Side-chain changes in a nanobody against a DUF7718 protein

The target is a DUF7718 domain-containing protein from Actinomyces.

Target sequence: MELPDGGYRPPPIHVCEDETYPIDVGPISGPGRHRIVIRLRTYRGRVVDYALQHEWRSSPDDGWQPVFRIDTRHGCIHSHQYHRDRDRETRPIQVLGRNDHAILGASYDESYKQVIDCMEQHFRSWQR

Starting nanobody, numbered sequentially along the chain: DVQLVESGGGLVQPGGSLRLSCAASGRILELRNVGWFRQAPGKEREFIGAIRAVDDKKYYAVSEKGRFTISRDNSKNTLYLQMNSLRPEDTAVYYCAAQGPGRRIYDVENAHYWGQGTLVTVSS

Structure prediction before any mutation:
Amino acid sequence: MELPDGGYRPPPIHVCEDETYPIDVGPISGPGRHRIVIRLRTYRGRVVDYALQHEWRSSPDDGWQPVFRIDTRHGCIHSHQYHRDRDRETRPIQVLGRNDHAILGASYDESYKQVIDCMEQHFRSWQR
Amino acid sequence: DVQLVESGGGLVQPGGSLRLSCAASGRILELRNVGWFRQAPGKEREFIGAIRAVDDKKYYAVSEKGRFTISRDNSKNTLYLQMNSLRPEDTAVYYCAAQGPGRRIYDVENAHYWGQGTLVTVSS
Repeated sequence: MELPDGGYRPPPIHVCEDETYPIDVGPISGPGRHRIVIRLRTYRGRVVDYALQHEWRSSPDDGWQPVFRIDTRHGCIHSHQYHRDRDRETRPIQVLGRNDHAILGASYDESYKQVIDCMEQHFRSWQR
Repeated sequence: DVQLVESGGGLVQPGGSLRLSCAASGRILELRNVGWFRQAPGKEREFIGAIRAVDDKKYYAVSEKGRFTISRDNSKNTLYLQMNSLRPEDTAVYYCAAQGPGRRIYDVENAHYWGQGTLVTVSS
């Protein structure tokens, strides 16, 4: 169950911009609200590392629960499918070799598309 | 499945006004930075203005200050560009574009989705 590590590492954090953005999505189906929390690390305007986390809460007074996440840690683009009542599932998407820094921008755009397009599917999986 | 379709281009006299529309599929305009670029003959595609997804703030190229206004109508899933006081130098193909949130809105390289473009000709 260990993720493959292709050896990619982003540039040192002190030369990067590292910002976090919540995007409110609102309701999609059923009760509660959804959001996407984005962490984006850039070097000279290029994406070099990221995390996208789909979260849900049942009401404004409740904490946000992770539903689905894609991130680029440990030399591998990978996903986590969270579940309400069981352990998360982790799945590799793409192994990042030491020279793969140039694909992170396109990867971010594709991963964001997947998270948005599949929010309902990921939430249904979370509920099971 | 992501589609952006511009419309509203055409011939207009100098000093005139024109409103461009960009129809979008799904929740593209709501969950992404969205904006307008243009490309005049023989020139590189240039940024006009955008709305940032994270805060809905509008940003405009310095050269377009005061003449162009971007707006979004989520009920119609449409982005607009209102252009006033048009000049012959505004003749170009105008493009609607979308990009993932958090990216720099001024860079052509960051736009992941593009419409086909609509031609605006400003000529007397």

All structures here are computed, and every effect on binding is an estimate that no experiment has tested.

Mutant 1. R32Y/R103Y brings a predicted gain in complex formation over the starting design. In CDR1, R32 only grazes the target, whereas Y32 rests against target Y112. In CDR3, R103 has no steady partner, but Y103 packs against target V47 and Y108 and hydrogen-bonds to target D109. Aromatic rings probably suit this largely nonpolar surface, though the credit cannot be divided. Both changes carry forward in the current lead.

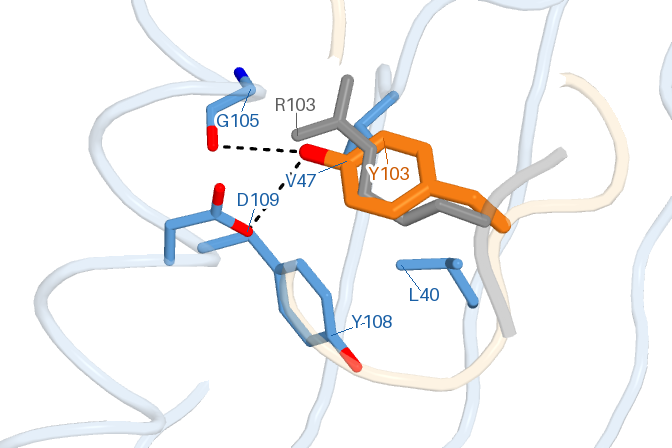
R103Y near target V47, Y108 and D109, with the old side chain gray, the new one orange and target residues blue. The close-ups each come from a single predicted structure, whose polar contacts are dashed; the text counts only contacts that most of the models share.

Mutant 2. All told, A53W/P101I is predicted to bind more weakly than the current lead. In CDR2, A53 brushes target I23, while W53 finds no stable contact. In CDR3, I101 keeps target I23 and I38, adds Y21, and trades packing on target Y112 for a backbone hydrogen bond. The pose shifts, and binder R27, Y32 and V54 lose contacts that new ones elsewhere apparently fail to offset.

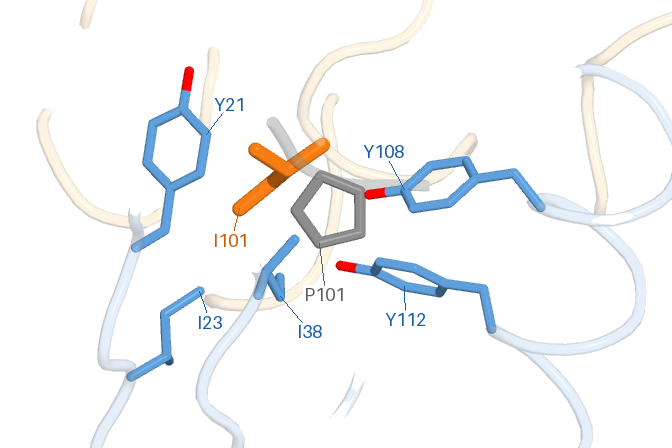
P101I among target Y21, I23, I38, Y108 and Y112.

Mutant 3. Think of R27I as neutral for predicted binding. In CDR1, R27 lies against target V25 and hydrogen-bonds to its backbone; I27 meets target K113 instead. Binder Y103 also picks up target E19 and Y21, which may compensate. The current lead keeps its arginine.

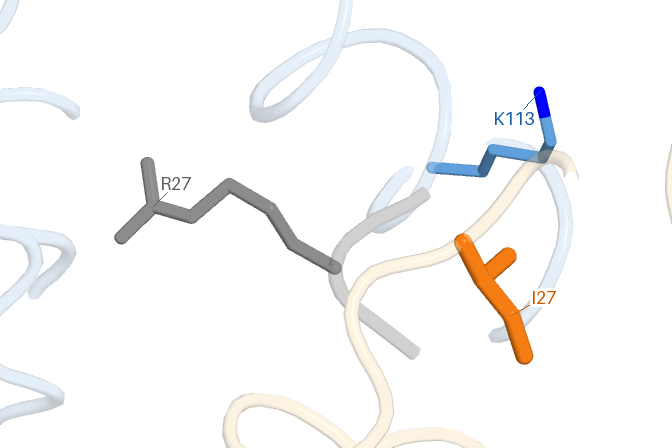
R27I beside target K113, with the old binder laid onto the new pose.

Mutant 4. P101W reads as strongly affinity-reducing in the model. P101 nestles among target I23, I38 and Y112, with its backbone hydrogen-bonded to target Y108. The mutant cannot be placed reliably, so there are no new contacts to interpret, but an indole is probably too large for this site.

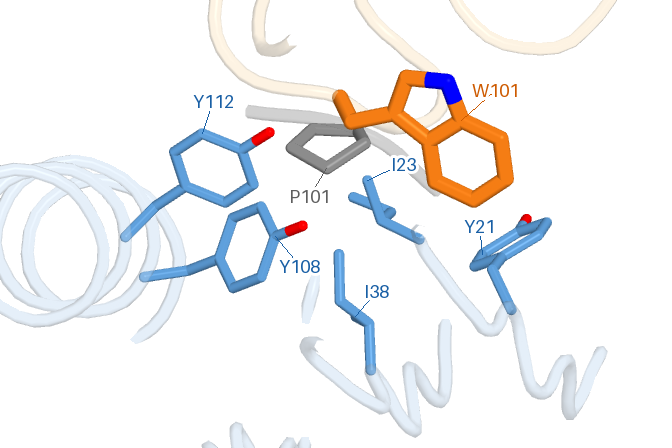
P101W with target Y21, I23, I38, Y108 and Y112.

Mutant 5. For R27M/G100L, the computed consequence is a large loss of binding. M27 lets go of target V25. In CDR3, G100 makes a backbone hydrogen bond to target D109, whereas L100 presses against target D109 and Y112. Binder H112 loses its packing on target D109, though binder Y113 gains a hydrogen bond to target K113. Leucine may crowd the loop, but either change could be responsible.

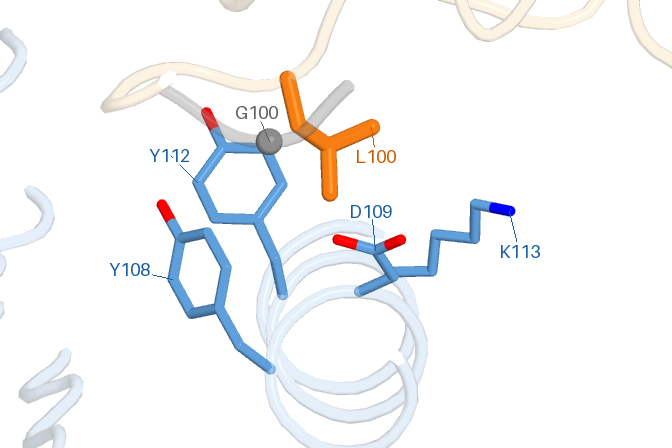
G100L beside target Y108, D109, Y112 and K113.

Mutant 6. On balance, I105Y is expected to bind much like the current lead. This CDR3 position goes from skimming target G45 to packing against it. A glycine offers the ring little surface to bury, which may be why it makes so little difference, and the change is not kept.

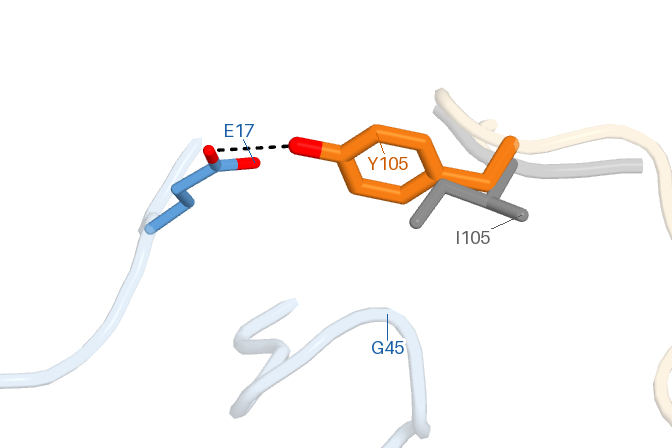
I105Y near target E17 and G45.

Mutant 7. Count A53W/D107N as a downgrade to modelled binding. W53 now packs against target I23, but neighbouring binder V54 loses target Y21 and I23. In CDR3, D107 has no steady contact and N107 only brushes target G45. Both mutants carrying W53 disturb V54, suggesting that the tryptophan displaces its neighbour, although it is never tested alone.

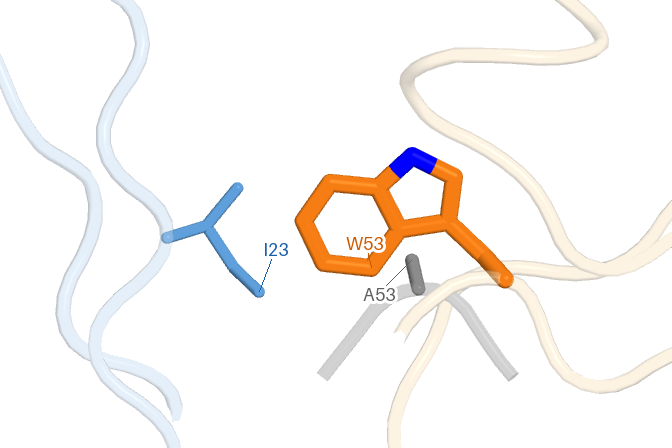
A53W beside target I23.

Mutant 8. The prediction for G102V is reduced affinity. This CDR3 glycine lightly touches target Y21, L40 and Y108. Valine packs against the latter two, and binder Y103 gains target E19. The added contacts do not explain the loss; perhaps the loop needs a backbone conformation that glycine adopts more easily.

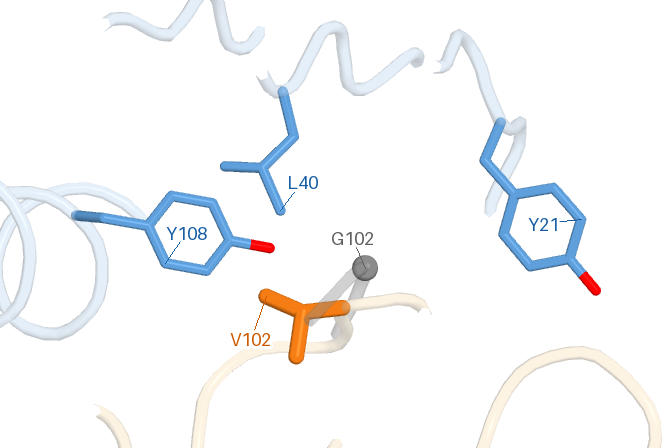
G102V among target Y21, L40 and Y108.

Mutant 9. E109N/H112D, both in CDR3, brings a large predicted loss in complex formation. Binder E109 forms a salt bridge with target R46, while N109 has no steady partner. D112 stays against target D109 but lacks the histidine's hydrogen bond to it. Removing an ion pair and bringing like charges together could each be costly.

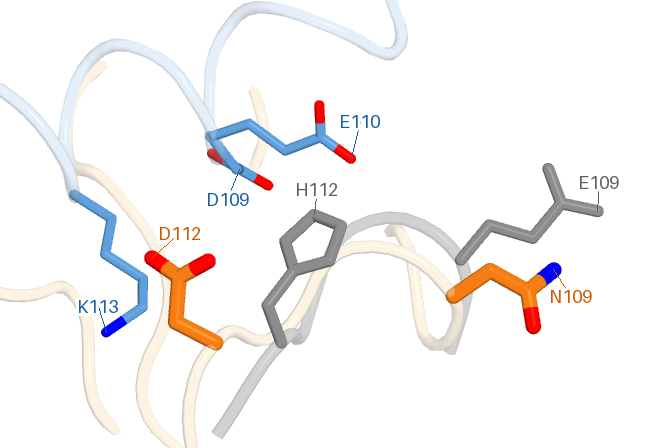
H112D and E109N with target D109, E110 and K113, the old binder laid onto the new pose.

Mutant 10. Overall, E30K is predicted to bind about as well as the current lead. In CDR1, E30 has no lasting contact, whereas K30 lies along target V25 and hydrogen-bonds to its backbone. Binder Y103 also gains packing on target D109. The cost of ordering and desolvating a lysine may cancel these gains, and E30 stays.

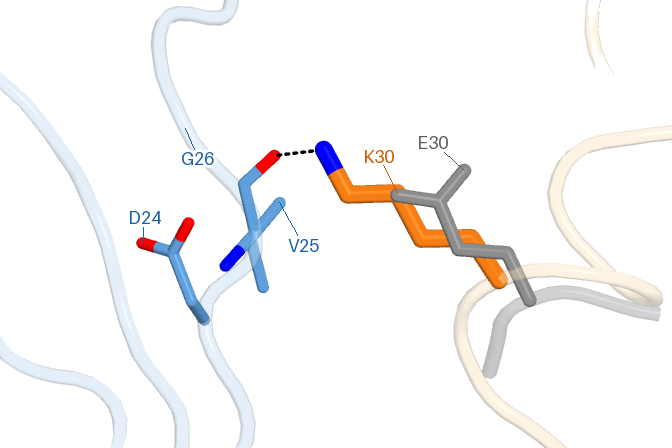
E30K near target D24, V25 and G26.

Mutant 11. Think of G100P as an upgrade to predicted binding. Proline gives up glycine's backbone hydrogen bond to target D109 and fits against Y108, D109 and Y112 on the target helix. Binder Y32 gains packing on target I116, as does binder Y103 on target D109. The compact ring may fill the space and stiffen CDR3 without leucine's bulk. This mutant becomes the current lead.

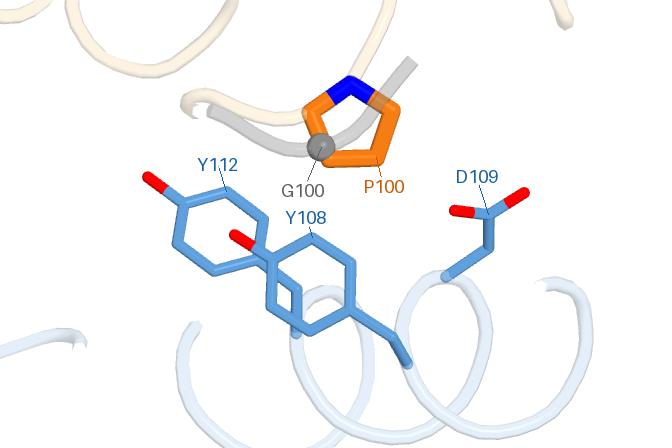
G100P beside target Y108, D109 and Y112.

Mutant 12. L31F/R104Y registers as affinity-reducing in the model. In CDR1, F31 keeps leucine's contacts with target Y112 and I116 and adds packing on target I23, V25 and Y112. Position 104 in CDR3 only grazes target E17 either way. However, binder Y32, P100 and Y103 lose contacts with target I116, Y112 and G105, respectively, so the larger ring may be prying them away.

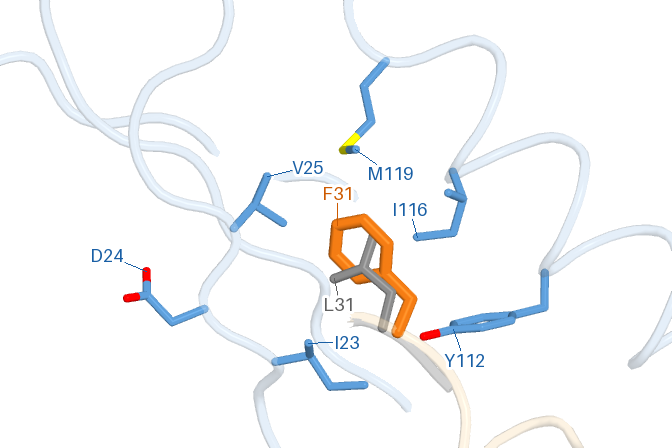
L31F among target I23, V25, Y112, I116 and M119.

Mutant 13. For G102F, the computed consequence is a loss of binding. In the current lead, the G102 backbone hydrogen-bonds to target Y21; phenylalanine exchanges this for packing on target L40 and T42. As with valine, extra nonpolar contact does not pay, again suggesting that the loop depends on glycine's geometry here.

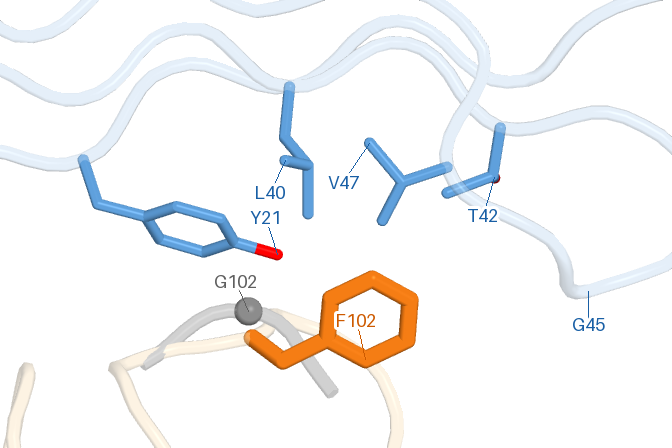
G102F near target Y21, L40, T42 and V47.

Mutant 14. All told, V54I is expected to bind no differently from the current lead. Both side chains sit against Y21 and I23 on a target strand. The extra carbon seems to be tolerated without reaching anything new, and valine is retained.

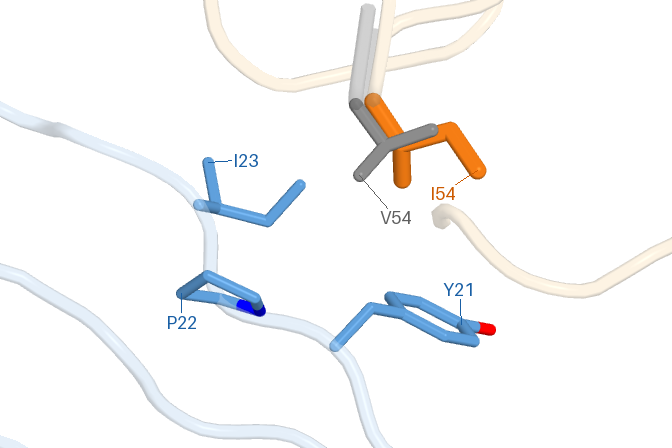
V54I beside target Y21, P22 and I23.

Mutant 15. Take V54F/Y113D as a downgrade to predicted binding. F54 keeps valine's partners, target Y21 and I23. In CDR3, Y113 lightly touches target D109 and K113, while D113 holds neither, and binder Y32 slips off target I116. Either the added bulk at 54 or the swap of a ring for an acid at 113 could be to blame.

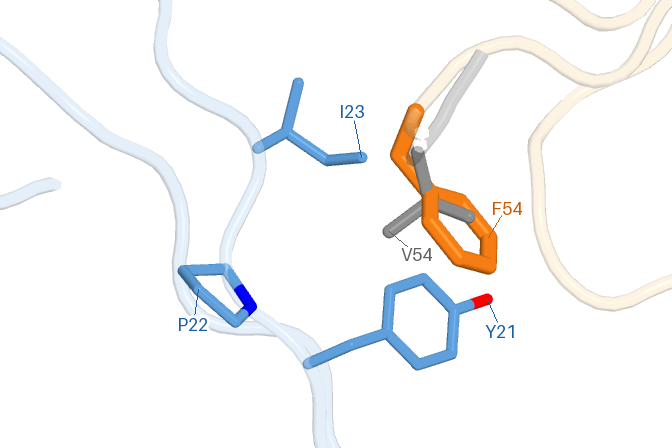
V54F beside target Y21, P22 and I23.

Mutant 16. The prediction for R27I/Y113E is lower affinity. I27 gives up target V25 and scarcely reaches target K113, while E113 loses the tyrosine's light contacts. Binder Y32 leaves target I116, and binder Y103 loses its hydrogen bond to the target G105 backbone. Since R27I alone is neutral, albeit in an earlier lead, suspicion falls on the acid at 113.

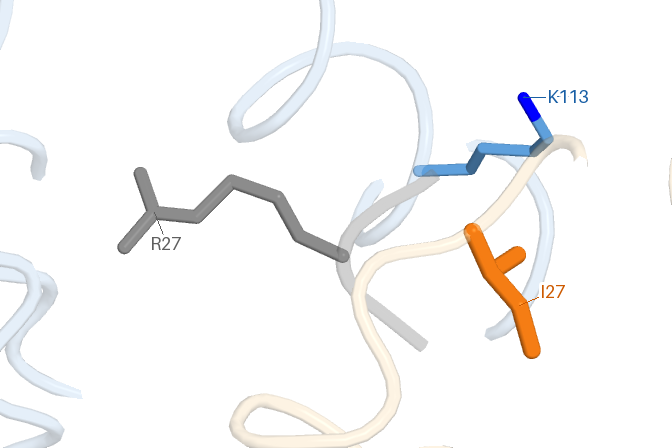
R27I near target K113, with the old binder superposed on the new pose.

Mutant 17. P101V/H112S brings a predicted gain in complex formation. V101 keeps proline's packing on target Y21, I23, I38 and Y112 and its backbone hydrogen bond to target Y108, and adds another to target Y112. S112 only skims target D109, losing the histidine's hydrogen bond. Binder V54 also loses target I23, and binder G102 its bond to target Y21. Valine may help by offering a backbone NH while staying small, but neither change is isolated. Both are kept.

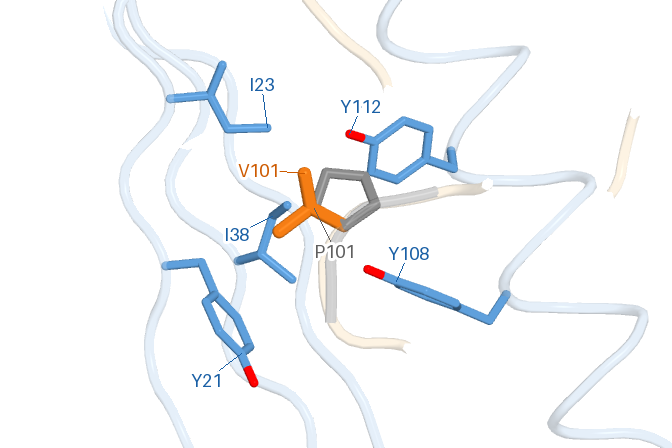
P101V among target Y21, I23, I38, Y108 and Y112.

The best design overall is R32Y/G100P/P101V/R103Y/H112S, which has a confidently modelled interface and is predicted to bind far better than the start.

Final sequence: DVQLVESGGGLVQPGGSLRLSCAASGRILELYNVGWFRQAPGKEREFIGAIRAVDDKKYYAVSEKGRFTISRDNSKNTLYLQMNSLRPEDTAVYYCAAQPVGYRIYDVENASYWGQGTLVTVSS

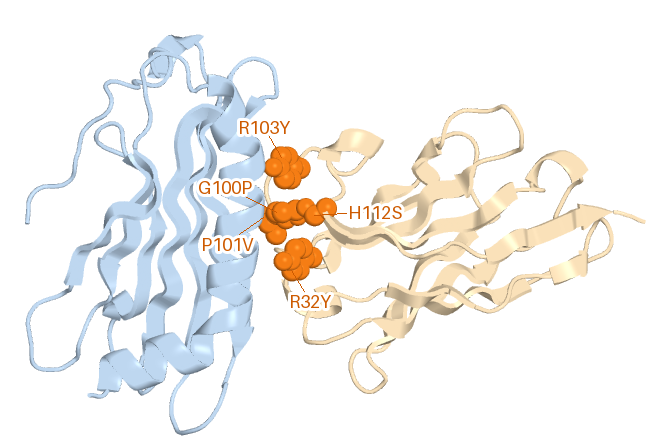
The final complex, with the target pale blue, the binder pale orange and side chains that differ from the start as orange spheres.

The predictions favor a binder that fits closely against the nonpolar surface between the target's strands (Y21, I23, I38) and its helix (Y108, Y112, I116). Binder CDR3 carries the centre, with proline at 100, a compact hydrophobic residue such as valine at 101, glycine at 102, and a tyrosine at 103 that both packs and hydrogen-bonds to the target helix. Around it, binder L31 and Y32 cover target Y112 and I116, and valine or isoleucine at 54 meets target Y21. Binder R27 holds target V25 but appears replaceable by isoleucine, and binder Y113 rests on target K113.

The models disfavor tryptophan at binder position 101 and valine or phenylalanine at 102. Less certainly, because these changes come in pairs, they argue against bulk at binder positions 31, 53 and 100, acids at 112 and 113, and breaking the salt bridge from binder E109 to target R46. Extra contact alone is a poor guide to predicted binding, especially when it dislodges neighbouring residues.